Scientist: What surface does this nanobody cover on its target, a transcriptional regulator from Vibrionaceae?

Colleague: A largely helical one, with aromatic and leucine side chains bordered by charged and polar ones. Every structure and binding outcome we discuss is computed by a model, not measured.

Scientist: Here is the target: MHCQKPLYQCFFKAQDRFQDKLTQGGFEPDVIQDYIHSTMNLSSFYEPGAMHENTLLCELFLRRLYFDMLDAIQDPVRSRIFRRVCLDSIHTPLLCLKRFYYHWDDGDIRFLQLQQQLQRIQAPLD

And here is the starting nanobody: QVQLVESGGGLVQAEGSLRLSCLVSGDFSVFLALGWYRQAPGKQREFVARIFAPGLIEYADSVRGRFTISKDNSKKTLYLQMGSLQPEDTAVYYCRLQLARDYWGQGTQVTVSS

Predicted structure:
Amino acid sequence: MHCQKPLYQCFFKAQDRFQDKLTQGGFEPDVIQDYIHSTMNLSSFYEPGAMHENTLLCELFLRRLYFDMLDAIQDPVRSRIFRRVCLDSIHTPLLCLKRFYYHWDDGDIRFLQLQQQLQRIQAPLD
Amino acid sequence: QVQLVESGGGLVQAEGSLRLSCLVSGDFSVFLALGWYRQAPGKQREFVARIFAPGLIEYADSVRGRFTISKDNSKKTLYLQMGSLQPEDTAVYYCRLQLARDYWGQGTQVTVSS
């Protein structure tokens, strides 16, 4: 029985919308918010201490969202509005990853690497 | 480091069958999605079929009932069994592994003659 099926359906629908660069403007905050929320719902199903704990999947979903948003911020095909909303919203998956990695002894090092990647792209912005 | 190599493409008559294979080098025991996409000349790459992490399967409407996706973990191979092939199925078929980043194969040509 696949009690997680609706979570996966919601996640991949949101991811497909996020990755579709041909979508007309005006819905950027909704597209980005839906991807973030669906990822958080699915990753929390697997988080440390949860009934269905799978820390590798939890990490993988959160990292995928983070890198998709990081790539989108830097993608010149994306609208300026899309890139700005991603930049304004990326702290959410970053904080989720912070909470996740601080379960581990080397977690502060792993989290610092992610934070530094974001800092590099913020530094050269106008 | 993950590499994907597709095989099994070729020329086939309409209503015929082909089986595509995708050999995955590296560890893919945990993944978000593993699947097939295709690109016809002059068109955008489109989704065909995929397996999600918990073993759920999804097909594009255009191939539902004709194509079957499966995997063999011991052989690290993803399969696409294509039946009732039509000229519209002519495309380069790509294997995709979704982890924190996307990994794509180089593709295998499928040509369906009328």

Numbering runs sequentially along each chain, without an antibody scheme. Each candidate is built on and compared with the working design, the best so far. Which way does the binder substitution L56F shift affinity?

Colleague: Neither way; predicted affinity is about unchanged. In CDR2, the leucine lies against target K5. Phenylalanine also reaches target Q4 and Y8, but binder P54 loses Q4, so the gain may be just a trade. Leucine stays.

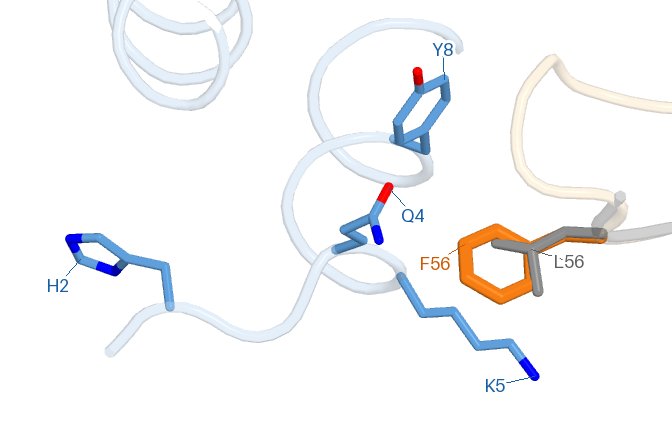
L56F near target H2, Q4, K5 and Y8, with the old side chain gray, the new one orange and target residues blue. Each close-up shows one of several predicted models, with close polar atoms joined by dashes; some don't hold up in repeat predictions, and the text doesn't count them.

Scientist: Does L32D strengthen the binder's hold?

Colleague: No, predicted binding is far weaker, so leucine stays. This CDR1 residue nestles against target L60, F61 and R64. With aspartate, the model cannot place the binder confidently. Burying a charge in that mostly oily patch is probably too costly, even beside an arginine.

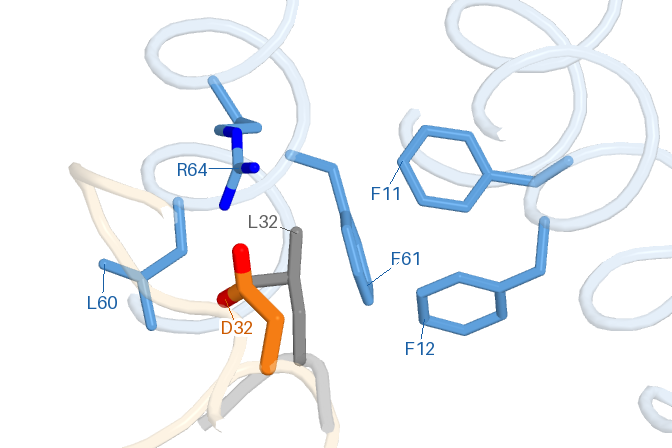
L32D with target L60, F61 and R64.

Scientist: After R50Y, does the binder attach better?

Colleague: No, it is predicted to attach about as before. The CDR2 arginine rests on target F12 and forms a salt bridge with D16, while tyrosine makes no consistent contact. That bridge seems dispensable, though arginine is kept.

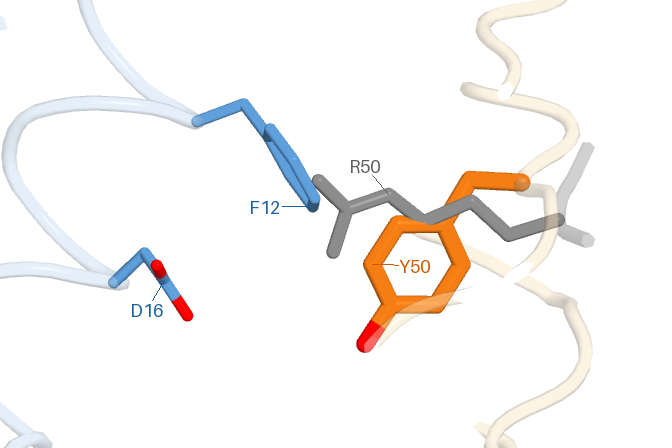
R50Y with target F12 and D16.

Scientist: True or false: A100D costs some binding.

Colleague: False; it gains predicted binding and enters the working design. The CDR3 alanine touches target F67. Aspartate keeps that contact and also lies against target R63, forming a salt bridge. Pairing opposite charges there probably explains the gain.

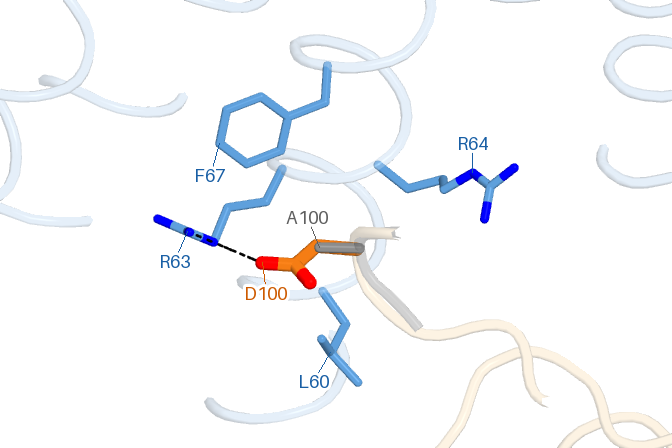
A100D with target R63, R64 and F67.

Scientist: In which direction does L99Y move affinity?

Colleague: Sharply downward in the prediction, so it is dropped. Like leucine, tyrosine at this CDR3 position touches target L60 and hydrogen-bonds to R64 through the backbone. But binder Q98 loses its packing against target R64, D100 against R63, and P54 against Q4, while L32 picks up F11. The bulky ring may push its neighbors out of position.

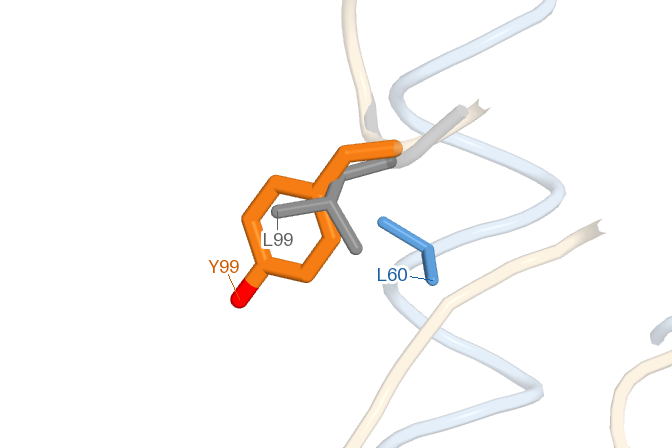
L99Y beside target L60.

Scientist: Does A53S tighten the grip?

Colleague: No, modelled binding stays roughly level, and alanine remains. In CDR2 it touches target Y8 and L57, with a backbone hydrogen bond to Y8. Serine keeps only L57, so this position's contact with Y8 appears to matter little.

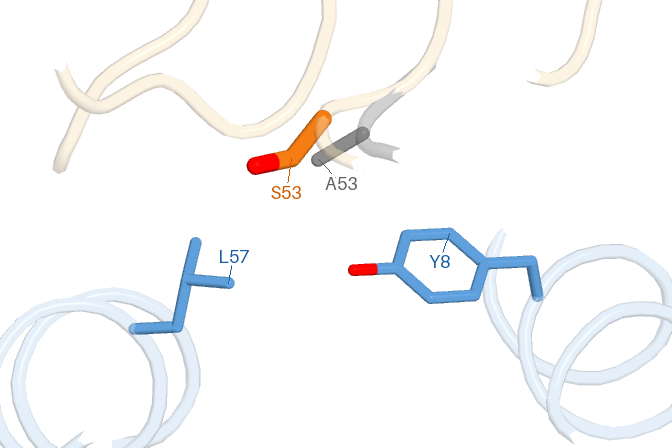
A53S with target Y8 and L57.

Scientist: Does the binder attach better with L99T?

Colleague: Yes, it is predicted to, and threonine joins D100 in the working design. It retains leucine's contact with target L60 and the backbone bond to R64, while binder R101 loses target F67 and its salt bridge with D71. Those contacts don't explain the gain, though a smaller side chain may suit the loop.

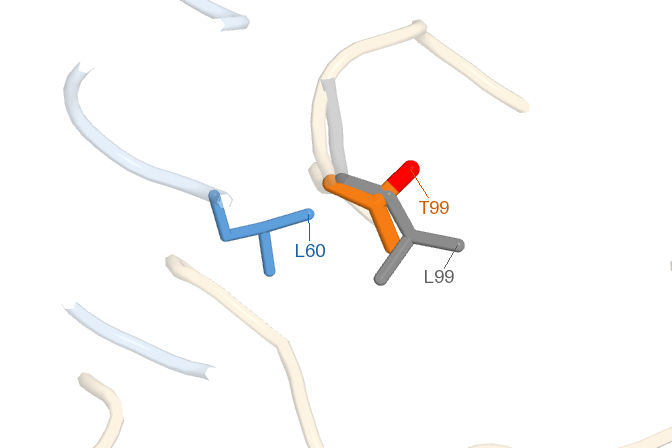
L99T beside target L60.

Scientist: True or false: V30I sacrifices some binding.

Colleague: False; predicted binding is retained, with no clear gain. The CDR1 valine touches target L56 and L57. Isoleucine adds L60, and binder R101 regains target F67. More oily contact here seems to buy little, so valine stays.

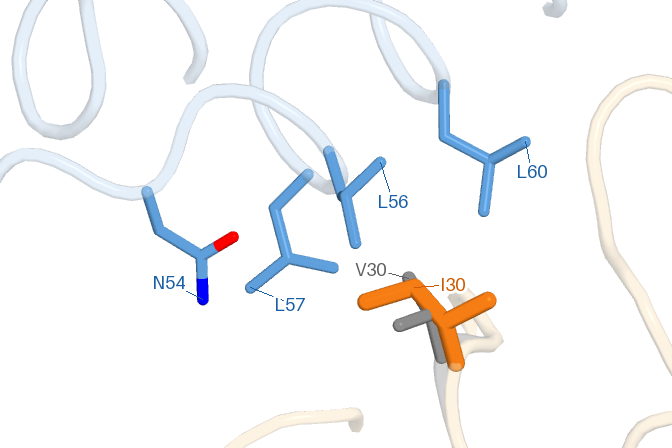
V30I with target L56, L57 and L60.

Scientist: Where does Q98E send affinity?

Colleague: Neither up nor down appreciably, by the prediction. The CDR3 glutamine hydrogen-bonds to target Q15 and leans on R64. Glutamate keeps the hydrogen bond and makes a salt bridge with R64. Binder R101 and D102 gain packing, but V30 and T99 lose some, perhaps cancelling the benefit. Glutamine stays.

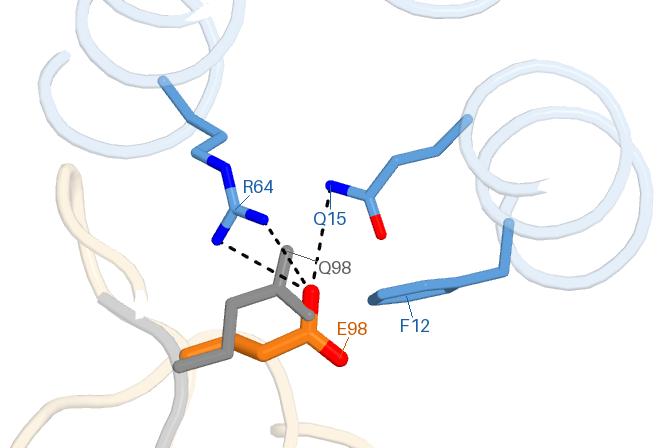
Q98E with target Q15 and R64.

Scientist: Does A33V strengthen binding?

Colleague: No, computed binding gets much weaker, and alanine is kept. Both residues meet target F12 from CDR1, and binder R101 even regains target F67, so the contacts don't account for the drop. Possibly a branched side chain has too little room against that ring.

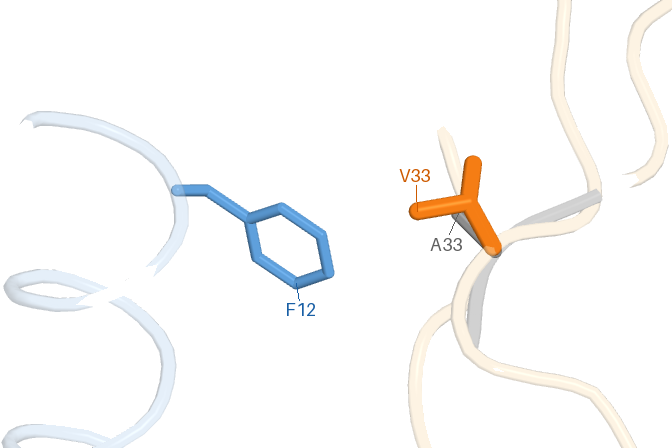
A33V beside target F12.

Scientist: With P54L, does the binder attach better?

Colleague: No, it is expected to attach far less well. The CDR2 proline rests on target Q4 and Y8, and leucine keeps only Q4. Binder R101 recovers target F67 and D71, evidently without compensating. Losing Y8 may be the problem. Proline stays.

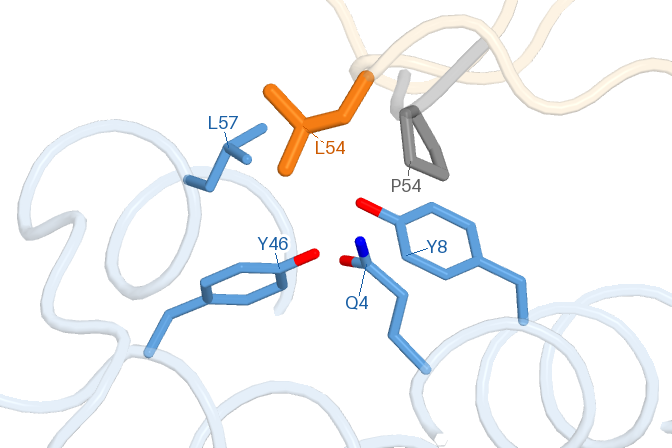
P54L with target Q4 and Y8.

Scientist: True or false: V30I, A53I and P54I together cost binding.

Colleague: True, a great deal of predicted binding is lost, so none is adopted. I30 adds target L60, I53 keeps Y8 and L57, and I54 keeps Q4 and Y8, while binder T99 loses target L60. Crowding is possible. V30I alone is neutral, but the two CDR2 substitutions cannot be judged separately here.

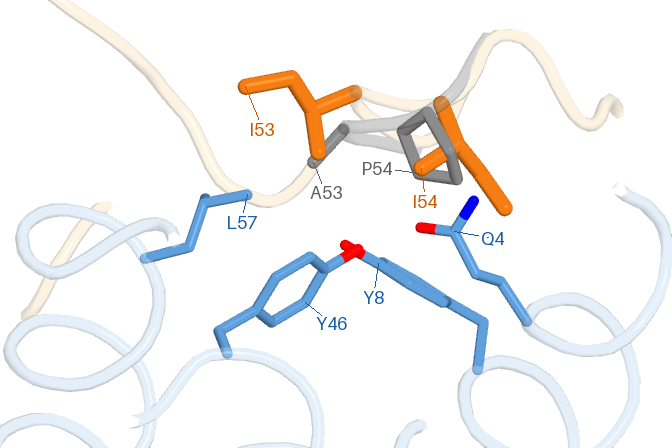
P54I and A53I with target Q4, Y8 and L57.

Scientist: Which way does D100W push affinity?

Colleague: Steeply downward in the model, so aspartate stays. Tryptophan touches the same target residues, L60, R63 and F67, but cannot form the salt bridge with R63. Binder V30 also loses target L57. This suggests that charge serves the position better than a large ring.

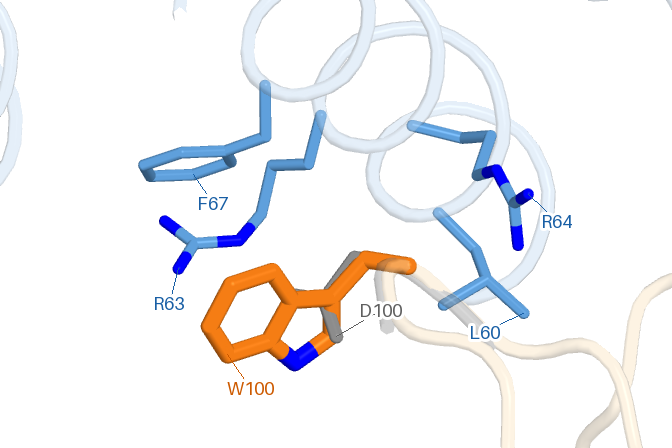
D100W with target L60, R63 and F67.

Scientist: Do V30G, F52L and P54I together strengthen the hold?

Colleague: Yes, predicted binding strengthens, and all three enter the working design. G30 gives up valine's packing and only grazes target L56 and L60. In CDR2, L52 keeps phenylalanine's contacts with target Y8 and F12, and I54 keeps proline's with Q4 and Y8. Binder D100 gains a backbone hydrogen bond to target R64 and R101 regains F67, while R50 loses its bridge to D16, A53 its packing on L57, and Q98 its packing on R64. Trimming two side chains may let the loops settle around I54, but no single substitution can take the credit.

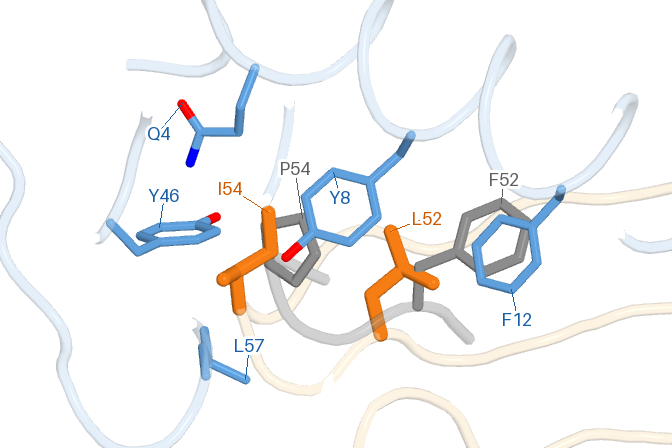
P54I and F52L with target Q4, Y8 and F12.

Scientist: After I54G, T99L and D100A, does the binder attach better?

Colleague: No, the modelled attachment is much poorer, and the set is dropped. G54 loses target Q4 and scarcely reaches Y8, which binder L52 also loses. L99 makes a backbone bond to target R64, which threonine now only brushes. A100 still touches R63 and F67 but loses L60, the salt bridge and its own backbone bond. Gains at binder R50, A53 and Q98 don't compensate. Undoing two earlier improvements plausibly hurts, though the three effects are entangled.

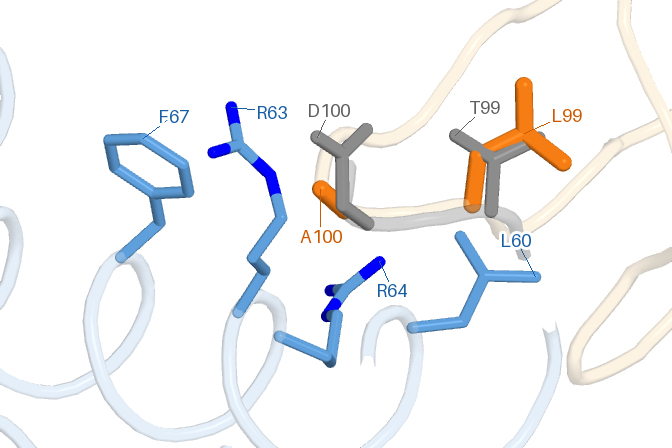
D100A and T99L with target L60, R63, R64 and F67.

Scientist: True or false: L32F, I54Y and E58N together cost binding.

Colleague: True, the predicted loss is large, and the working design stands. F32 trades target L60 for F11 and F12. Y54 holds no steady contact where isoleucine had Q4 and Y8, and in CDR2, N58 loses glutamate's faint contacts with target Y8, Q9 and F12. Binder D100 also loses target L60 and its backbone bond to R64. The larger rings may unseat the loops, but the blame cannot be divided.

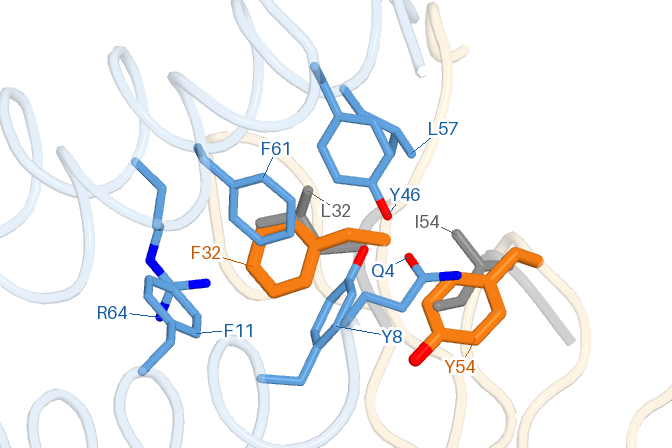
L32F and I54Y with target Q4, Y8, F11, F61 and R64.

Scientist: In which direction do L32F, T99Y and D102E shift affinity?

Colleague: Far downward, as predicted by the model, so none is kept. F32 exchanges target L60 and R64 for F11 and F12, and Y99 presses on L60. In CDR3, D102 has a salt bridge with target R64, whereas E102 hydrogen-bonds to Q19 and sits near the like-charged D68. Binder Y37 and R96 engage target D16, but D100 and R101 lose packing. The binder seems to shift, with no one substitution isolated as the cause.

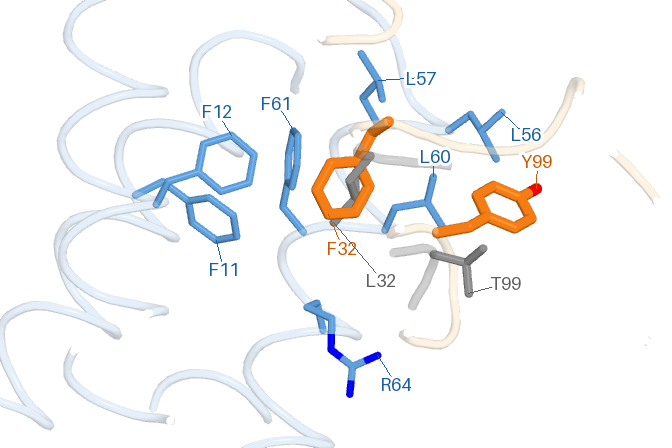
L32F and T99Y with target F11, F12, L60, F61 and R64.

Scientist: Which design comes out best overall?

Colleague: The one carrying V30G, F52L, P54I, L99T and A100D. It is predicted to bind far better than the start, with a confidently modelled interface. Its sequence is: QVQLVESGGGLVQAEGSLRLSCLVSGDFSGFLALGWYRQAPGKQREFVARILAIGLIEYADSVRGRFTISKDNSKKTLYLQMGSLQPEDTAVYYCRLQTDRDYWGQGTQVTVSS

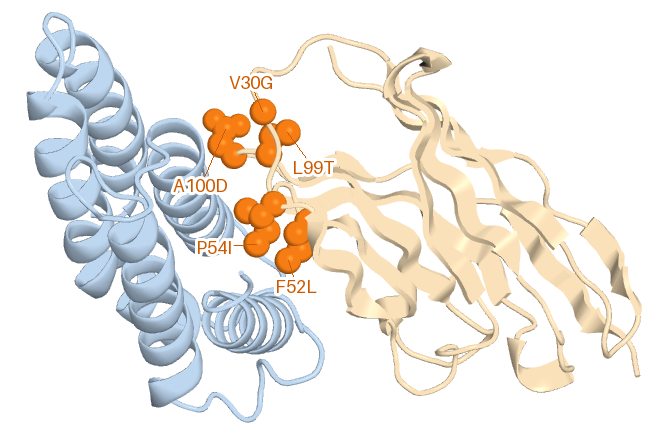
The final complex, with the target pale blue, the binder pale orange and side chains that differ from the start as orange spheres.

Scientist: So what does this target want from a binder?

Colleague: The predictions favor compact hydrophobic side chains on its oily patches: binder L32 against target L60, F61 and R64, a small A33 against F12, and L52 and I54 around Y8, a pair supported only in combination with G30. In CDR3 they favor a small threonine at 99 and aspartate at 100 to pair with target R63. Binder D102 bridges to target R64 and Q98 hydrogen-bonds to Q15, though neither is shown to be essential. Binder positions 30, 50, 53 and 56 tolerate the single substitutions tried.

The predictions disfavor aspartate at binder position 32, valine at 33, leucine at 54, and large aromatic rings at 99 or 100. Rings at 32 and 54 are suspect too, although they appear only in combinations. Fit and well-placed charge seem to matter more than added contact.